# Side-chain swaps in a minibinder against a bacterial SnoaL-like protein

The target is a bacterial SnoaL-like domain-containing protein.

Target sequence: MSADKEQIAQAQASKDPVAIVGAFLANSGKDSVAYAASQLVAEDATYTSLNFENPELQQIEPWTGTRKGRQVFVDTFSNVGTYWDVNDFQVTDIFGSGEKVAVFGQFTYTSVALGHRFTSPFSVLAKVENGQIVYFQFMEDTYASAKSFRQSGQWTIKSTQDSTPFQVG

Starting binder sequence: SSENERMMRLLARMLRRLGAAGSSDAALLYVMLFSIRQSTKSDGEKRERLQALYREIRRALREVRRRQ

A model of the two together, with the target as the first chain:
């Protein structure tokens, strides 16, 4: 599934932030994302995946955190299939204000290693400057995604001072 | 299936026309097409989603023509 170069060129010519983010997402598959990023993502763009910094989550989901560079976009999107089968992925809303673009949707993934399935909402905040993405923040239900890689174990939870601890898992 | 692949190519062409005409719907509809393509749903389920998307694209194209 190679990139739709005509769509990408149209988005570039329009300079419309919504069209630019839409074109990137529409070409974010494993075989197209390198080309899409080369055209639509700034060389030093910032990508925030799921959190600003969380070392424990990074042990589980190594691509997460805040990183700089066009290659981060390529690596992040091209590696999804290593970890999950994408059963369903739906964008329900995309809109912009000035240079900022918001995307909302949901997805259902199944972990390749364990067969654990989950459904999560997701959201994106992106910023486009001079026809290129300079910031991209992707958020999801990180408990669900990380849990899809949990082979065994439970957490002991104590949510309030007065509560009796209980196991989750 | 080759039938779904042909439909996806048709929809991509229609969406390029819609985008060239300046429709605000084009970005979302393009991403919806990509989502169907990446899905592991059955060929029958994909076909139903593609048919629904085709209707949405046709509606958007008619709307653009009416404005112009």
């Amino acid at each position: 599934m190679s990139a739709d170069k005509e769509q990408i060129a149209q988005a570039q010519a329009s300079k419309d932030p919504v069209a630019i983010v839409g074109a990137f997402l529409a070409n974010s598959g494993k075989d197209s994302v390198a080309y899409a990023a080369s055209q639509l993502v700034a060389e030093d763009a910032t990508y925030t995946s799921l959190n600003f910094e969380n070392p424990e989550l990074q042990q589980i989901e190594p691509w997460t955190g805040t990183r700089k560079g066009r290659q981060v976009f390529v690596d992040t999107f091209s590696n999804v299939g290593t970890y999950w089968d994408v059963n369903d992925f739906q964008v329900t809303d995309i809109f912009g204000s000035g240079e900022k673009v918001a995307v909302f949707g949901q997805f259902t993934y199944t972990s390749v290693a364990l067969g654990h399935r989950f459904t999560s909402p997701f959201s994106v905040l992106a910023k486009v400057e001079n026809g290129q993405i300079v910031y991209f923040q992707f958020m999801e239900d990180t408990y669900a995604s990380a849990k899809s890689f949990r082979q065994s174990g439970q957490w002991t939870i104590k949510s309030t001072q007065d509560s009796t601890p209980f196991q989750v898992g | 299936s080759s039938e779904n692949e042909r439909m996806m190519r048709l929809l991509a062409r229609m969406l390029r026309r819609l985008g060239a005409a300046g429709s605000s719907d084009a970005a979302l509809l393009y991403v919806m097409l990509f989502s169907i393509r990446q899905s592991t749903k059955s060929d029958g389920e994909k076909r139903e989603r593609l048919q629904a998307l085709y209707r949405e694209i046709r509606r958007a194209l008619r709307e653009v023509r009416r404005r112009q």

Every structure and binding effect here is predicted by computer, not measured.

## p.Met32Gln/p.Gln38Glu

What do a new amide and a new acid do in the binder's second helix?

Result: The mutant ranks better than the start and becomes the incumbent, the design that later swaps build on. Where methionine only grazed target Val91, glutamine hydrogen-bonds to its backbone. Binder position 38 stays marginal, and binder Ser39 loses its bond to target Asn87. The new bond may explain the gain, but neither swap is isolated.

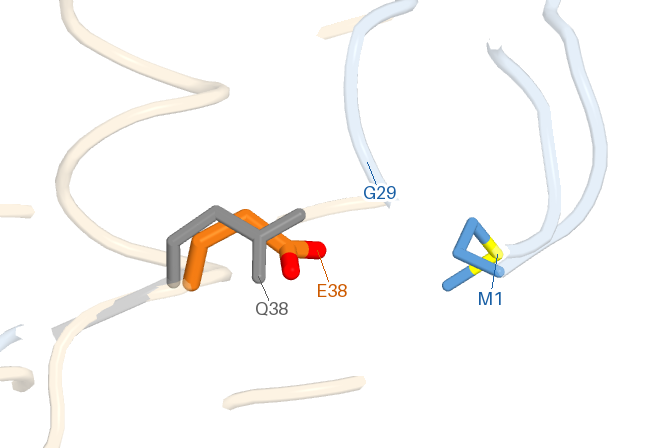
The p.Gln38Glu swap near target Met1 and Gly29, with the old side chain gray, the new one orange and target residues blue. Only one of the repeated predictions is pictured each time, with dashes for its possible hydrogen bonds; the description keeps to bonds found in a majority of the models.

## p.Lys41Ala

What if this loop lysine shrinks to alanine?

Result: The ranking is about level, so the incumbent stays. Contact with target Asp88 disappears, suggesting that the lysine contributes little.

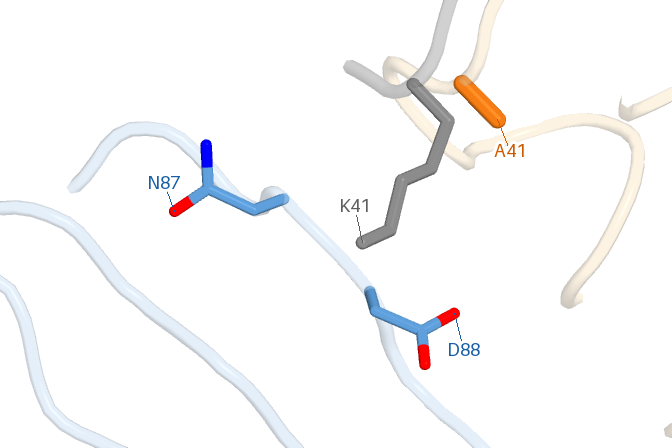
The p.Lys41Ala swap near target Asn87 and Asp88.

## p.Ser35Leu

How does leucine compare with serine in the second helix?

Result: The modelled interaction hardly changes, and serine stays. A hydrogen bond to the target's Phe89 backbone gives way to packing against Phe89, Gln90 and Val91. Contacts also shift elsewhere, and gains and losses may cancel.

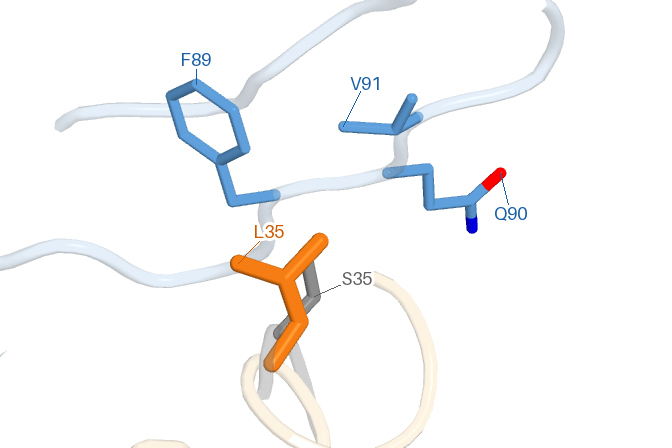
The p.Ser35Leu swap beside target Phe89, Gln90 and Val91.

## p.Lys41Leu

What if the loop lysine becomes leucine?

Result: The modelled interaction gets stronger, making this the incumbent. Leucine still rests against target Asp88, while binder Val31, Thr40 and Arg49 gain contacts with target Ala26, Asn87 and Gln90, respectively. The benefit may come from how the surrounding interface settles.

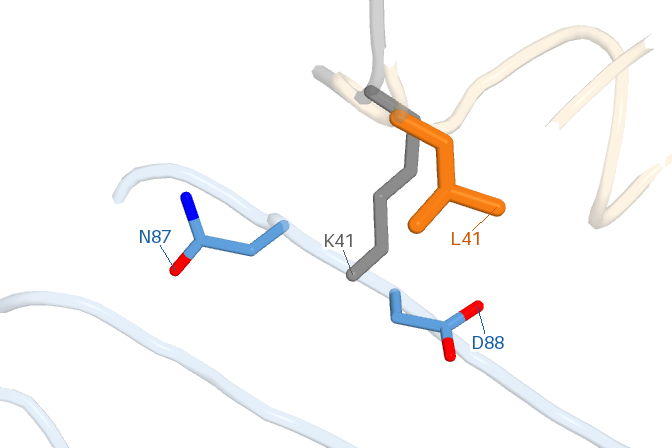
The p.Lys41Leu swap near target Asn87 and Asp88.

## p.Arg59Glu

Does reversing this charge in the third helix matter?

Result: The mutant ranks about the same and is not kept. Neither side chain makes lasting contact with the target, which probably explains the indifference.

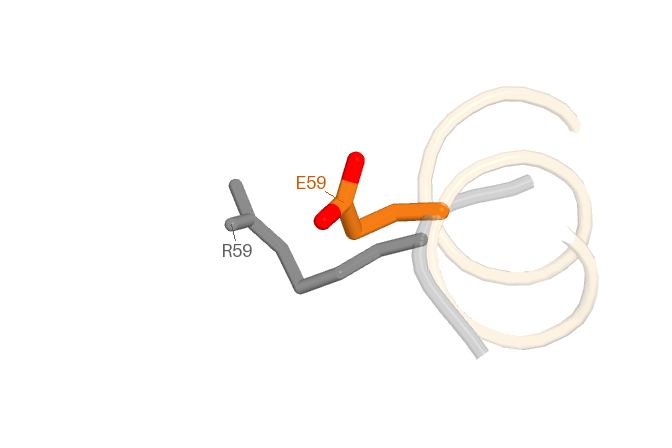
The p.Arg59Glu swap, with no target residue near enough to draw.

## p.Arg49Met

What happens when methionine replaces this third-helix arginine?

Result: The mutant ranks worse, and arginine stays. Uncharged methionine loses the salt bridge to target Asp88 and only brushes target Gln90. Other contacts fade too, suggesting that arginine helps hold the interface in position.

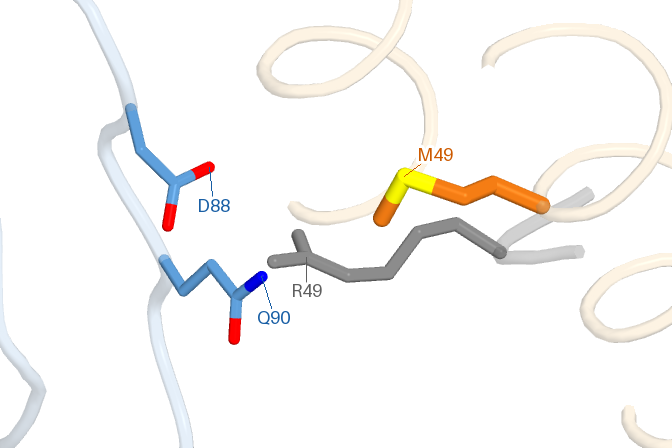
The p.Arg49Met swap beside target Asp88 and Gln90.

## p.Val31Ile/p.Ser39Phe

What does extra hydrophobic bulk do in the second helix and loop?

Result: The modelled interaction gets weaker, and both swaps are dropped. Isoleucine keeps valine's partners, and phenylalanine lies against target Val86 and Phe89. However, binder Gln32 and Thr40 lose their hydrogen bonds to target Val91 and Asn87, respectively, perhaps because the bulk displaces them.

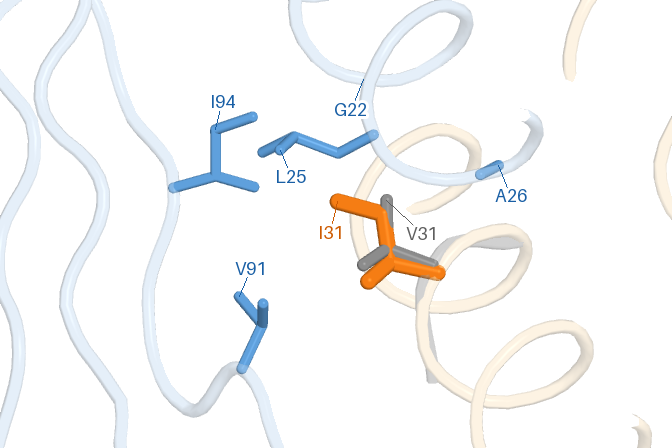
The p.Val31Ile swap among target Gly22, Leu25, Ala26, Val91 and Ile94.

## p.Ser39Gly/p.Leu41Glu

How does the loop respond to glycine and glutamate?

Result: This pair ranks worse and is set aside. Glutamate puts a negative charge beside target Asp88, where leucine had rested, and glycine only skims target Val86. Repulsion is a plausible cause, though a looser loop could contribute.

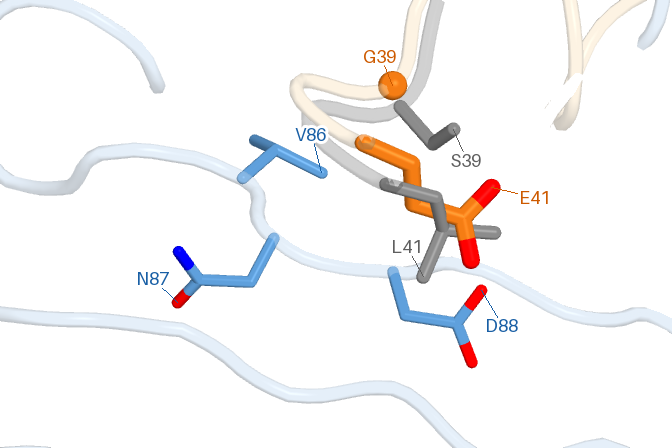
The p.Ser39Gly/p.Leu41Glu swaps near target Val86, Asn87 and Asp88.

## p.Ala27Pro

What does proline do early in the second helix?

Result: The mutant ranks better and takes over as incumbent. Proline keeps alanine's contact with target Val18 and also reaches target Ala19. Proline is often tolerated near a helix's start, and its nonpolar ring probably suits this hydrophobic patch.

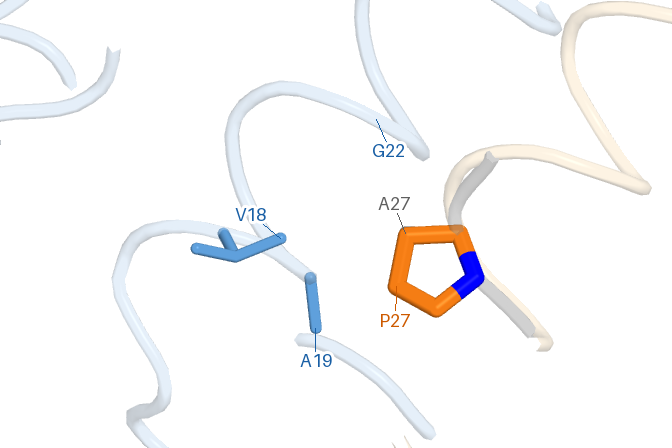
The p.Ala27Pro swap beside target Val18, Ala19 and Gly22.

## p.Ser39Asn/p.Arg49Lys

What comes of asparagine in the loop with lysine in the third helix?

Result: The modelled interaction gets weaker, so the incumbent stands. Asparagine adds hydrogen bonds to target Asp88 and the Phe89 backbone, but lysine fails to keep arginine's salt bridge to Asp88. Positive charge alone may be insufficient, although either swap could be responsible.

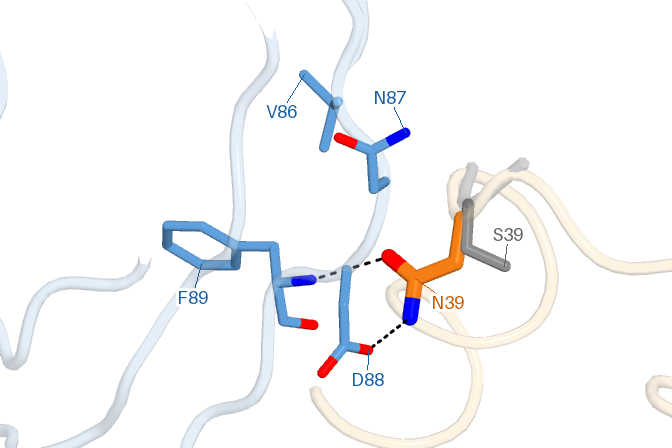
The p.Ser39Asn swap near target Val86, Asn87, Asp88 and Phe89.

## p.Arg16Asn/p.Val31Phe

What if the first helix takes an amide and the second an aromatic ring?

Result: The mutant ranks far worse and is discarded. Arginine's salt bridges to target Asp4 and Glu6 become hydrogen bonds. Phenylalanine trades target Gly22 and Ala26 for Phe89 and Gln90, and binder Gln32 loses its bond to target Val91. Lost charge pairing and crowding are both plausible causes.

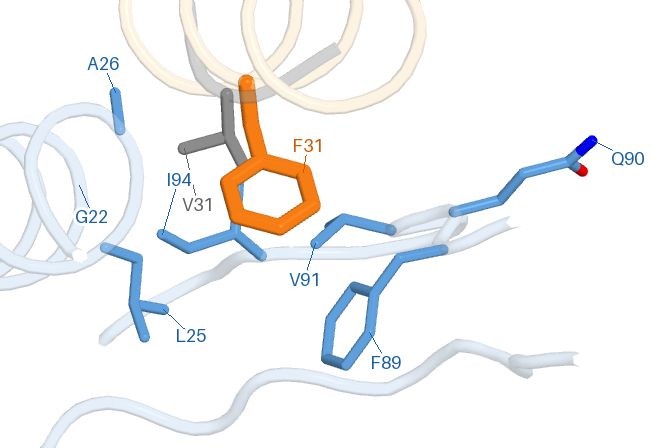
The p.Val31Phe swap among target Gly22, Leu25, Ala26, Phe89, Gln90, Val91 and Ile94.

## p.Leu28Phe

How does phenylalanine compare with leucine where the second helix meets the target's strand?

Result: The modelled interaction gets weaker, and leucine stays. The ring keeps target Val91, Thr92 and Ile94 but misses Asp93. Binder Val31 also parts from target Leu25 and Ala26, suggesting that the larger side chain unseats the helix.

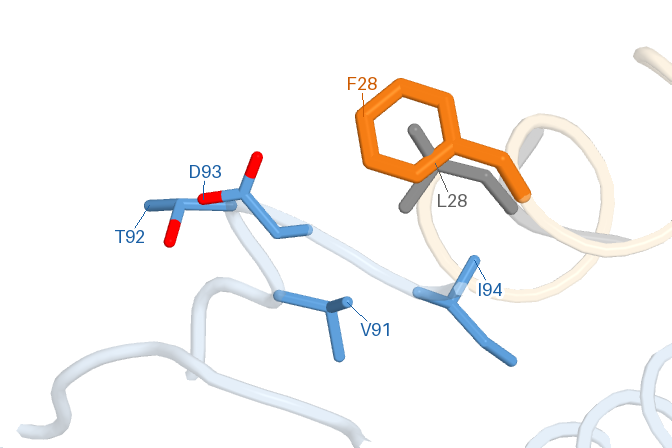
The p.Leu28Phe swap beside target Val91, Thr92, Asp93 and Ile94.

## p.Val31Leu/p.Leu41Arg

What follows from leucine in the second helix and arginine in the loop?

Result: The ranking is essentially unchanged, and neither swap is kept. Arginine forms a salt bridge with target Asp88, and the new leucine exchanges target Gly22 for Ile94. Losses elsewhere, including binder Gln32's bond to target Val91, may offset the gains.

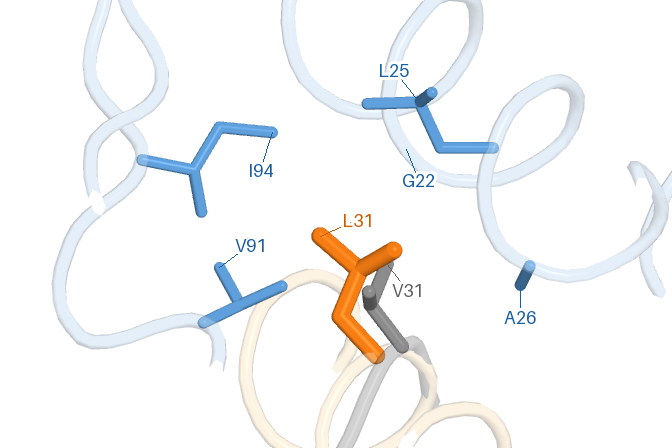
The p.Val31Leu swap among target Gly22, Leu25, Ala26, Val91 and Ile94.

## p.Ser35Gly/p.Thr40Asn

What about glycine in the second helix with asparagine in the loop?

Result: The modelled interaction gets stronger, and both swaps join the incumbent. Glycine gives up the hydrogen bond to target Phe89's backbone, but binder Ser39 takes it over, and binder Phe34 now meets that residue too. Binder position 40 moves its backbone pairing from target Asn87 to Val86. Glycine may allow a closer approach, though the swaps' effects cannot be separated.

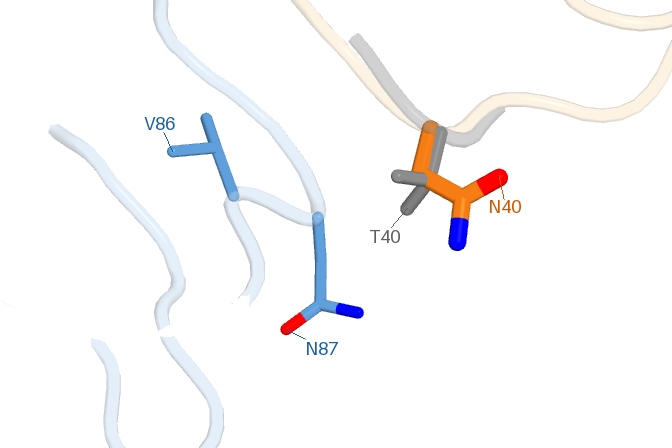
The p.Thr40Asn swap near target Val86 and Asn87.

## p.Arg37Glu/p.Arg49Val

What happens when arginines in the second and third helices become glutamate and valine?

Result: The mutant ranks far worse, so both arginines stay. Glutamate retains only a glancing contact with target Met1, and valine reaches neither Asp88 nor Gln90 of the target. The missing salt bridge probably contributes, as with p.Arg49Met.

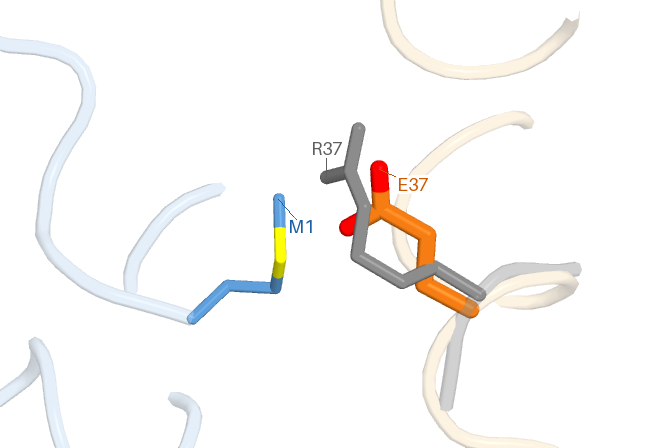
The p.Arg37Glu swap near target Met1.

## p.Gly35Trp/p.Arg49Tyr

How do aromatic rings fare in the second and third helices?

Result: The modelled interaction gets much weaker, and the incumbent holds. Tryptophan lies against target Val86 and Phe89, apparently displacing binder Phe34 and Ser39 from the latter. Tyrosine cannot replace the salt bridge to target Asp88, so both swaps may be costly.

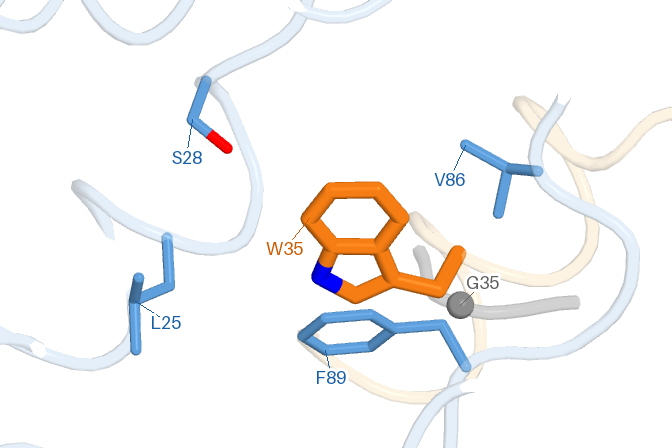
The p.Gly35Trp swap among target Leu25, Ser28, Val86 and Phe89.

## p.Ser39Asn

What does this loop asparagine do on its own?

Result: It ranks far worse, and serine stays. Asparagine keeps serine's contacts and adds a hydrogen bond to target Asp88, but binder Phe34 loses touch with target Phe89. That loss may matter, though the contacts do not readily explain so large a drop.

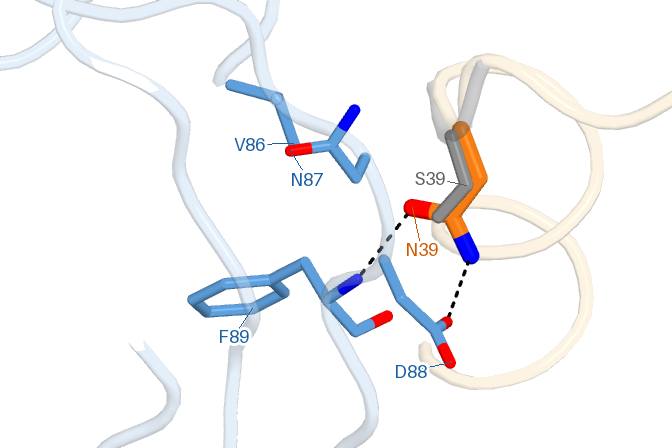
The p.Ser39Asn swap beside target Val86, Asn87, Asp88 and Phe89.

## p.Phe34Ile

What if this second-helix ring becomes a branched side chain?

Result: The modelled interaction gets much weaker, and the swap is rejected. Phenylalanine spans target Ala26, Ser28, Gly29 and Phe89, whereas isoleucine reaches only Ala26. Binder Ser39 also loses its hold on the target's strand. Despite some new contacts elsewhere, hydrophobicity seems insufficient without the ring's reach.

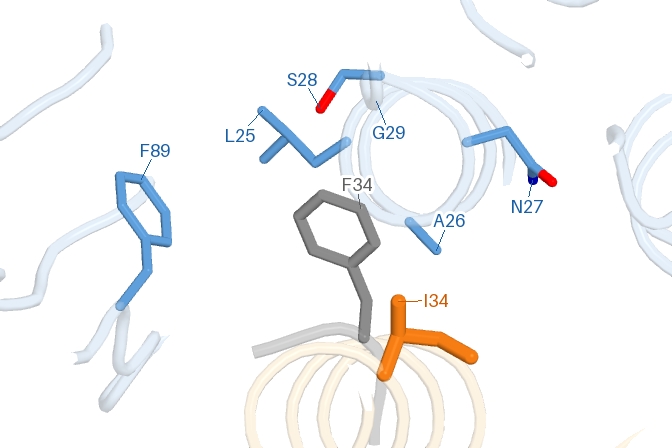
The p.Phe34Ile swap among target Leu25, Ala26, Asn27, Ser28, Gly29 and Phe89.

## p.Ala27Pro/p.Met32Gln/p.Ser35Gly/p.Gln38Glu/p.Thr40Asn/p.Lys41Leu

The best design overall carries these swaps. It ranks far better than the start, and its interface is predicted with confidence.

Final binder sequence: SSENERMMRLLARMLRRLGAAGSSDAPLLYVQLFGIRESNLSDGEKRERLQALYREIRRALREVRRRQ

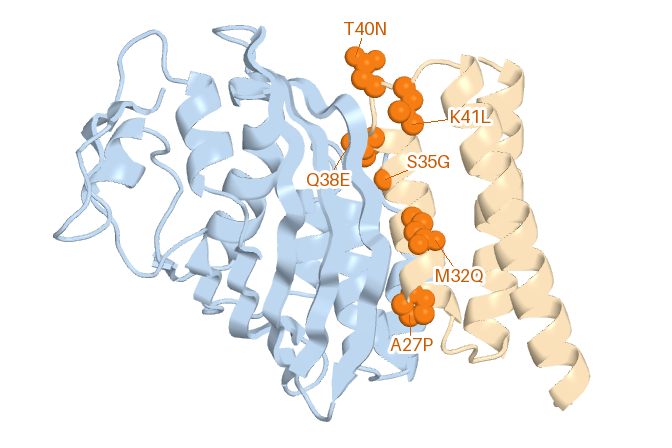
The final complex, with the target pale blue, the binder pale orange and side chains that differ from the start as orange spheres.

## What does this target want from a binder?

The predictions favor a closely fitted hydrophobic face on the second helix: Pro27 against target Val18 and Ala19, Leu28 against target Val91 and Ile94, compact Val31 between the target's helix and strand, and aromatic Phe34 reaching target Phe89.

Around that face, they favor hydrogen bonds from binder Gln32, Ser39 and the Asn40 backbone to the target's strand backbone, with a tiny residue at binder position 35. Binder Arg49 pairs with target Asp88, and every mutant replacing it ranks worse. Binder Arg16 pairs with target Asp4 and Glu6, though it is never changed alone. At binder position 41, leucine is preferred to lysine, even though its direct contact is gone in the final model.

The predictions argue against phenylalanine at binder position 28, isoleucine at 34 and asparagine at 39. Paired swaps also cast doubt on large rings at 31, 35 and 39, and on an acid beside target Asp88. An added contact seems worthwhile only when the surrounding fit survives.